# Mutating a minibinder against a YCII-related domain-containing protein

The target is a YCII-related domain-containing protein.

Target sequence: MFIISLTYIVPLEELDKHMDAHVAYLKKYYAAEVFIMSGRKVPRTGGVIIAQADAKEILEKIIAEDPFHKHKLARFEITEFLASQSHPALKEVIR

Starting binder sequence: NNNGRRLTPEEREELEQMARNLRRYIRVARRRRARVLRSMRRNGSSPEEIQRIRQFFEEAIEILRQEYRQVDAILEEDRRLAAAAQ

The predicted pose of the binder on its target:
Amino acid sequence: MFIISLTYIVPLEELDKHMDAHVAYLKKYYAAEVFIMSGRKVPRTGGVIIAQADAKEILEKIIAEDPFHKHKLARFEITEFLASQSHPALKEVIR
Amino acid sequence: NNNGRRLTPEEREELEQMARNLRRYIRVARRRRARVLRSMRRNGSSPEEIQRIRQFFEEAIEILRQEYRQVDAILEEDRRLAAAAQ
Repeated sequence: MFIISLTYIVPLEELDKHMDAHVAYLKKYYAAEVFIMSGRKVPRTGGVIIAQADAKEILEKIIAEDPFHKHKLARFEITEFLASQSHPALKEVIR
Repeated sequence: NNNGRRLTPEEREELEQMARNLRRYIRVARRRRARVLRSMRRNGSSPEEIQRIRQFFEEAIEILRQEYRQVDAILEEDRRLAAAAQ
């Protein structure tokens, strides 16, 4: 399991130009069950994505497809963790 | 479209891996769609809720299929160029 932390490095107006493409990117990886949950930080300095992949290297390639990565709009930080505990309902999605 | 240029072995392997991943993602998405829609119908979800979830999956699967077609077209053109070089 992974936590992906995005920190925006451009004004929000520049991010908004790429938001529709970013949302489409998230949608496909939600359907593929690579992404489990995501949201905006409070305050809106970035975002967080909770993800599963077989290796960090695989996830890095997936992150490189993000319009926010392609256009250098955010800094990405990846934390790997072992999902040793979860809410029982999440076990249907988490592998 | 490769613009008439052969892929390097590394470029070709990357695209072949991408194609395998996209097929797997489509399979996962289709299986989850079926499972979720069955559960929603069994639990009495409204037609509007069911249609929203169906639309989410249809849109996501179409994005994945379009990406697969783009990758596959590049690989097919490279095979054609390789055959023409024999």

All structures here are computer models, and the binding outcomes are predictions drawn from them, not measurements.

## Trial 1

The binder mutations A29E, A60G and I63L are evaluated together, and the result is predicted to bind far more loosely than the starting design, which remains the template. In the template, A29 on the binder's first helix rests against target A31. On the second helix, A60 meets target K27, and I63 meets target A24 and K28. The variant has no reliable docked arrangement, so its contacts cannot be read. Glutamate may crowd a small nonpolar contact, and glycine may weaken the helix.

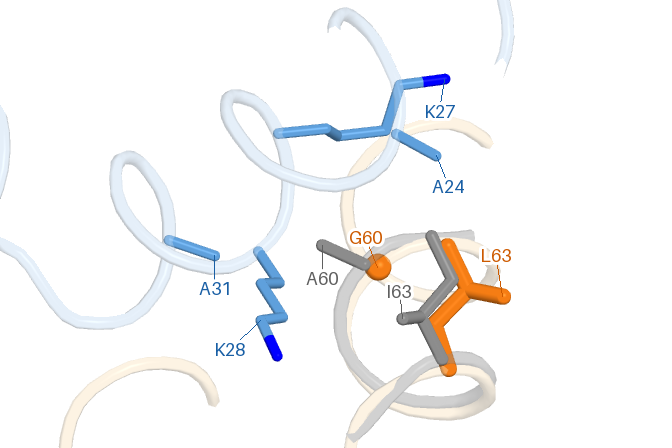
I63L and A60G are overlaid on the template's pose near target A24, K27, K28 and A31, with old side chains gray, new ones orange and target residues blue. Dashes in these pictures mark polar contacts in a single prediction; the description keeps to bonds found in a majority of the models.

## Trial 2

For the Y25F, R32N and E67D variant, predicted binding improves, and it becomes the template. F25 keeps the tyrosine's contacts with target Y29 and A32 and adds V34. N32 gives up the arginine's salt bridge to target E33 and hydrogen bond to the target E92 backbone. It still touches E33 and now bonds to the target A31 backbone, while binder R35 takes over the salt bridge. Binder V28 loses contact with target E33.

The shorter D67 stays paired with target K28 and, in this model, no longer lies close to the like-charged target E65. Any of the three mutations could supply the gain.

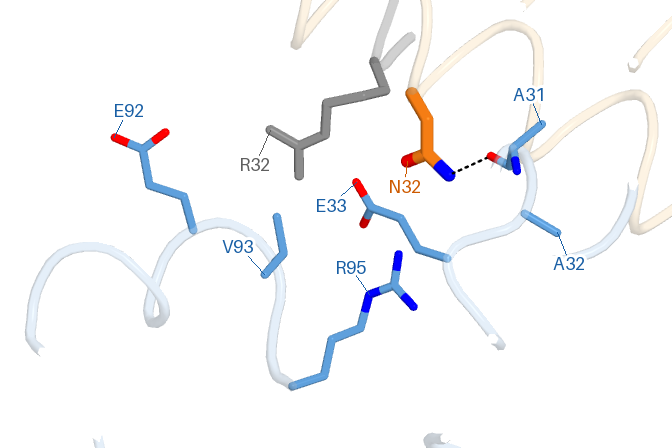
R32N is shown with target A31, A32, E33 and E92.

## Trial 3

For the V28I and E59H variant, the modelled interface binds worse, so the template stands. I28 touches target A32 just as valine does. H59 lies against target K27 and hydrogen-bonds to it, but the glutamate's salt bridge is gone. A mostly neutral histidine is plausibly a poorer partner for lysine, although the extra bulk at position 28 may also matter.

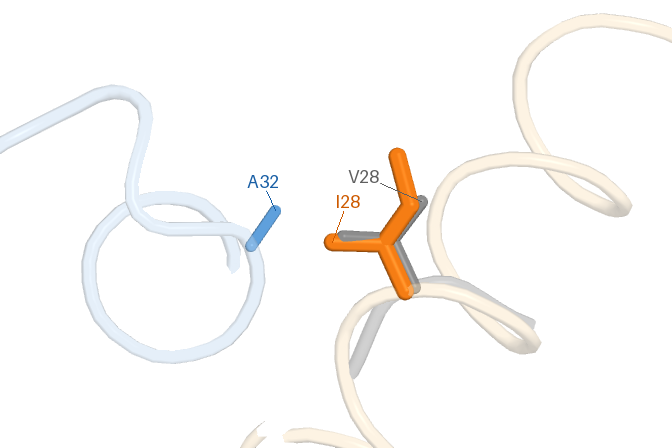
V28I is shown beside target A32.

## Trial 4

Grafting A29I, I63M and D67Y onto the template greatly loosens its predicted grip, and the variant is dropped. No dependable complex emerges. Isoleucine may be too large where A29 meets target A31, and tyrosine cannot reproduce the salt bridge from D67 to target K28. The effect of methionine, beside target A24 and K28, cannot be separated from these.

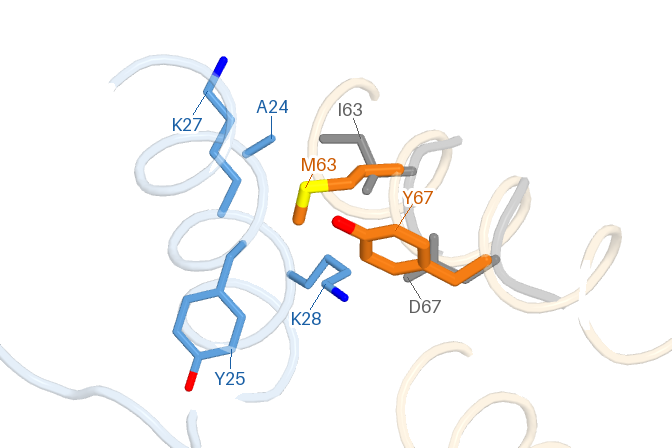
I63M and D67Y are overlaid on the template's pose near target A24, K27 and K28.

## Trial 5

If N32D, F57Y, I63E and L64F are made, the binder is expected to bind far worse, so none is kept. The model cannot place it with confidence. Aspartate lacks the amide hydrogens with which N32 can bond to the target A31 backbone, and it brings negative charge near target E33. The other mutations add a hydroxyl where F57 meets target A31, a charge at the nonpolar I63 contact, and bulk where L64 meets target K28.

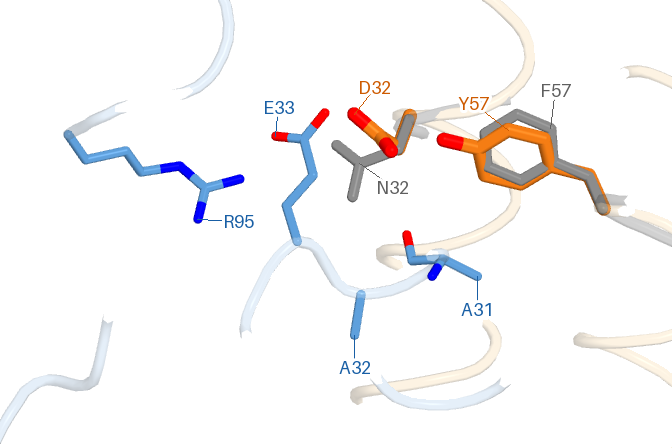
N32D and F57Y are overlaid on the template's pose near target A31, A32 and E33.

## Trial 6

Next come N32H and L64N, which give a far looser predicted binder and are discarded. Its docking is uncertain. Histidine may not fit the backbone hydrogen bond that N32 makes with target A31. Asparagine is a poor substitute for leucine against target K28, whose side chain is hydrocarbon up to its charged tip.

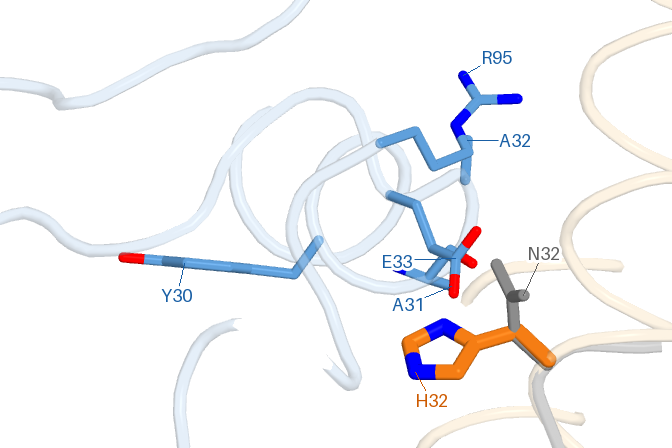
N32H is shown with target Y30, A31, A32 and E33.

## Trial 7

For the F56Q, F57D and A60Y variant, predicted binding deteriorates sharply, and the template is retained. In the template, F56 covers target K27 and Y30, and F57 covers target A31. Both rings give way to polar groups, while a large ring replaces the methyl group facing target K27. Lost nonpolar surface and crowding could each explain why no convincing complex forms.

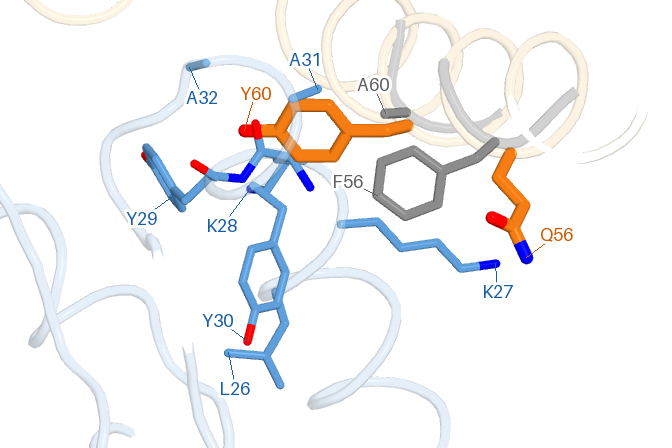
F56Q and A60Y are overlaid on the template's pose near target K27, Y30 and A31.

## Trial 8

For the F25V, S39P, F56L and E59L variant, the interface is computed to bind far worse, and nothing is carried forward. No trustworthy pose is found. Valine probably cannot span target Y29, A32 and V34 as F25 does, leucine offers target Y30 less surface than F56, and L59 cannot pair with the charge of target K27. S39 has no lasting target contact, but proline there could distort the first helix.

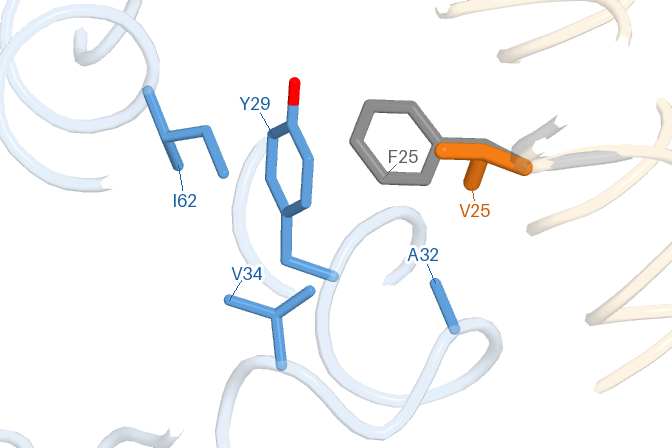
F25V is overlaid on the template's pose near target Y29, A32, V34 and I62.

## Trial 9

Grafting F25Y, N43R and Q70E onto the template leaves its predicted grip about the same, so the template stays. Y25 keeps target Y29 and A32 but loses V34. R43 merely grazes target E92, and position 70 makes no consistent contact before or after. Either ring seems acceptable at position 25, which suggests that the V34 contact alone does not explain the gain in trial 2.

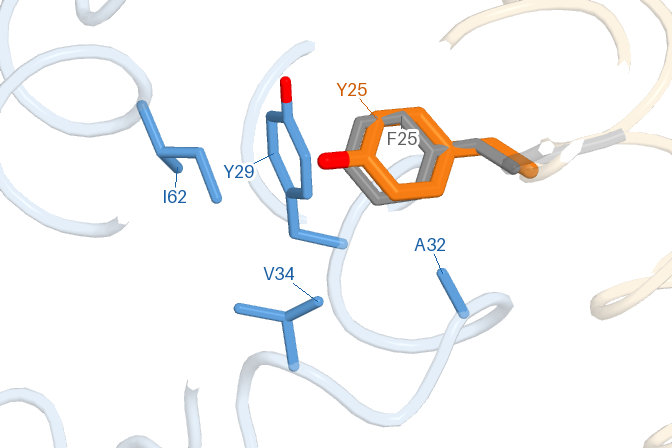
F25Y is shown with target Y29, A32, V34 and I62.

## Trial 10

If N32D, A60S and D67S are made, the binder is predicted to bind far worse, and the set is rejected. Its position on the target is unresolved. Aspartate again approaches the acidic target E33, S60 puts a hydroxyl at the nonpolar contact with target K27, and S67 removes the charge paired with target K28. Each is a plausible cost.

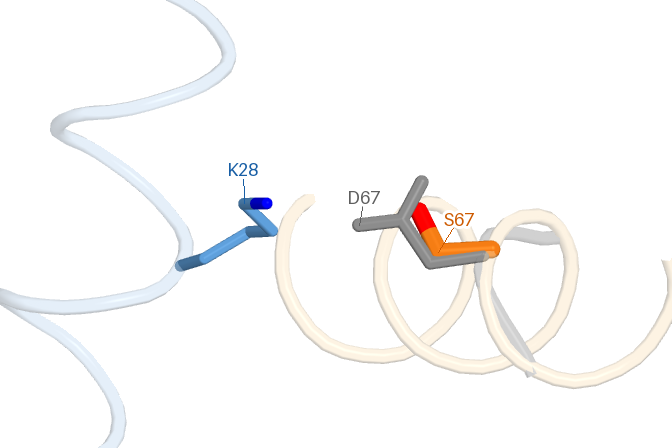
D67S is overlaid on the template's pose beside target K28.

## Trial 11

The set under evaluation is F56W, E58N, I63M and R79A, and the result, a tighter predicted binder, becomes the template. W56 keeps target K27 and Y30 and extends to A31. The flexible M63 keeps target A24 and K28 and adds K27. Binder F25 also gains target I62, while positions 58 and 79 remain clear of the interface.

Broader nonpolar coverage is the likeliest explanation, though no mutation is isolated. I63M also appears in trial 4, so the loss there more likely comes from its companions.

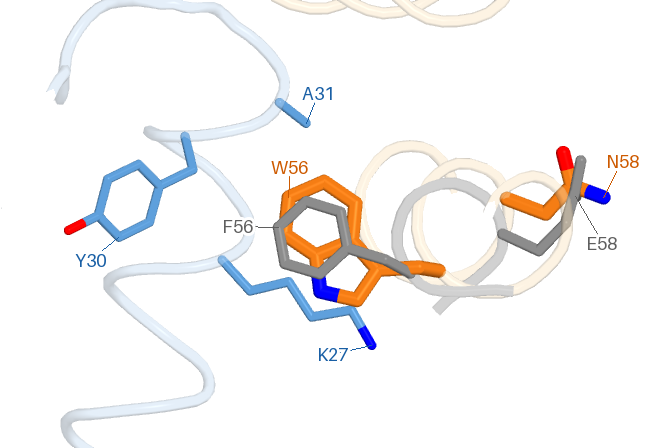
F56W and E58N are shown with target K27, Y30 and A31.

## Trial 12

For the N2H, N21A, I53R and A79G variant, predicted binding deteriorates, and the template is unchanged. Position 21 only brushes target I58 with either side chain, and the other three sites hold no regular contact. Binder M18 even gains target K61, and V28 regains target E33. The contacts do not explain the loss, though glycine may destabilize the second helix.

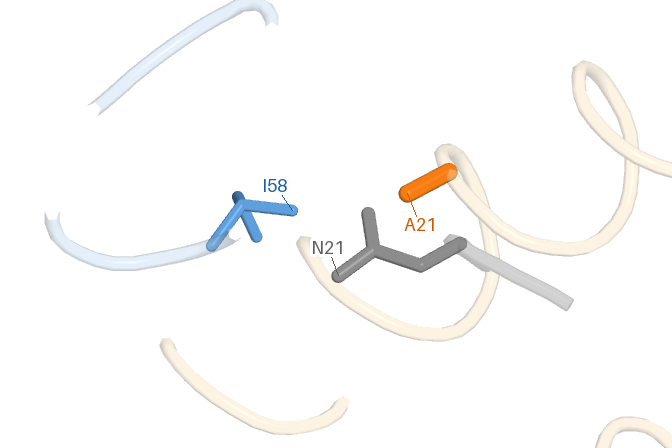
N21A is shown beside target I58.

## Trial 13

For the V28A and I53R variant, the modelled interface binds better, and this design becomes the template. A28 keeps the contact with target A32, and R53, like the isoleucine before it, has no persistent target partner. The contacts give no clear reason. A small, helix-favoring alanine may seat more easily, consistent with the decline accompanying V28I. However, I53R accompanies both this gain and the previous loss, so its share is unknown.

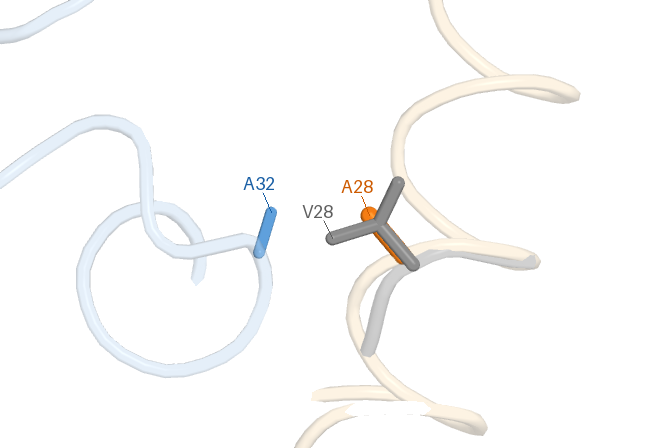
V28A is shown beside target A32.

## Trial 14

Grafting W56D, E59Y and M63W onto the template severely loosens its predicted grip, and the mutations are set aside. No credible docking results. All three sites touch target K27 in the template. Aspartate removes the ring that also covers target Y30 and A31, tyrosine removes the salt bridge, and tryptophan may be too bulky beside target A24 and K28.

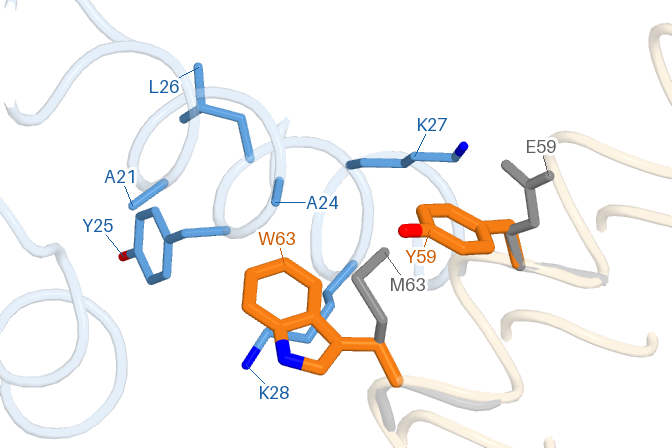
M63W and E59Y are overlaid on the template's pose near target A24, K27 and K28.

## Trial 15

If N21P and R35F are made, the binder is expected to bind far worse, so the template holds. P21 loses the faint contact with target I58. F35 loses the salt bridge to target E33 and finds no other partner. A new salt bridge from binder R24 to target D54 evidently does not compensate. Both the missing charge and a proline within the first helix could be responsible.

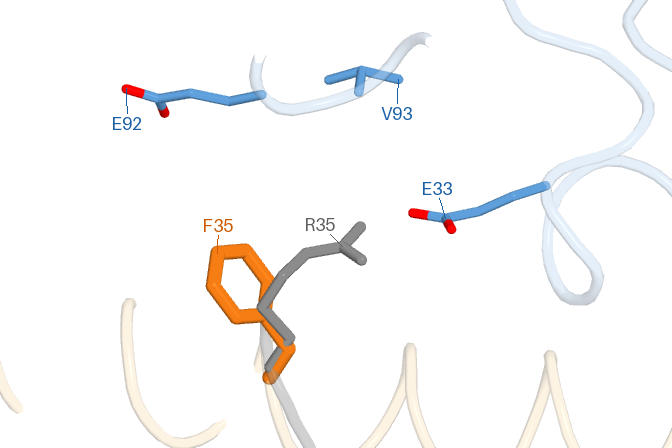
R35F is shown with target E33, E92 and V93.

## Trial 16

With F25W, E59S and A60V under evaluation, the result is a far looser predicted binder, and it is not adopted. The model settles on no reliable arrangement. Tryptophan may overfill the space F25 occupies among target Y29, A32, V34 and I62. Serine forfeits the salt bridge to target K27, and the branched valine may crowd that same lysine.

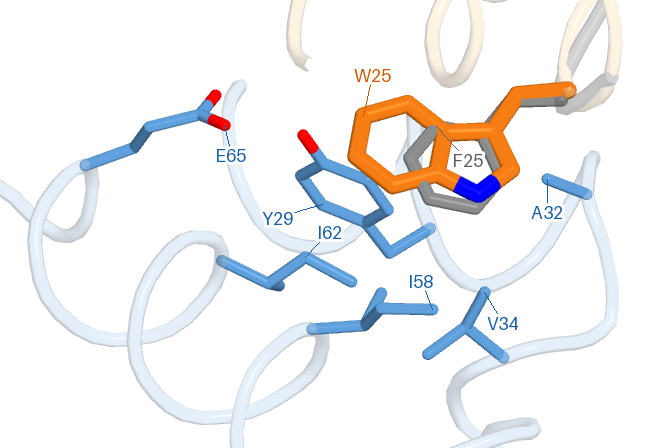
F25W is overlaid on the template's pose near target Y29, A32, V34 and I62.

## What the predictions favor

The best design is that of trial 13, carrying Y25F, V28A, R32N, I53R, F56W, E58N, I63M, E67D and R79A. It is predicted to bind far better than the start, and its interface is modelled with confidence.

Final binder sequence: NNNGRRLTPEEREELEQMARNLRRFIRAARRNRARVLRSMRRNGSSPEEIQRRRQWFNEAIEMLRQDYRQVDAILEEDARLAAAAQ

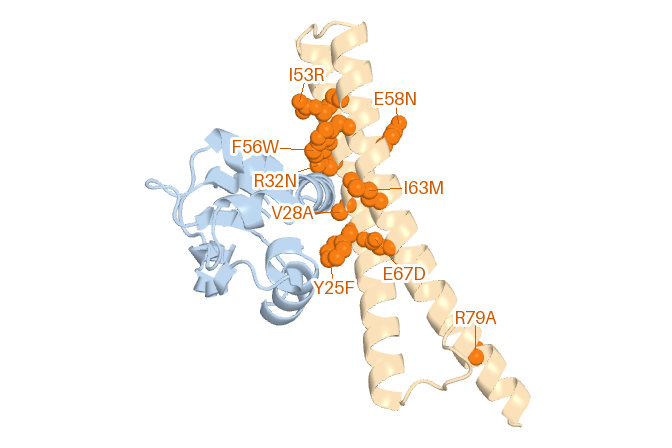
The final complex is shown with the target pale blue, the binder pale orange and side chains that differ from the start as orange spheres.

Because the mutations come in groups, preferences at single positions are inferences. On the binder's first helix, the predictions favor phenylalanine or tyrosine at 25, against target Y29 and A32, and alanines at 28 and 29, facing target A32 and A31. They favor asparagine at 32 for the target A31 backbone, with arginine at 35 to pair with target E33.

On the second helix, they favor aromatic rings at 56 and 57, covering target K27, Y30 and A31 between them. The two target lysines, K27 and K28, are best served in two ways: A60, M63 and L64 lie against their side chains, while E59 and D67 pair with their charges.

The predictions disfavor designs that enlarge the alanines at 28, 29 or 60, put polar groups at the nonpolar contacts, place an acid at 32, remove the charges at 35, 59 or 67, or introduce proline or glycine into the helices.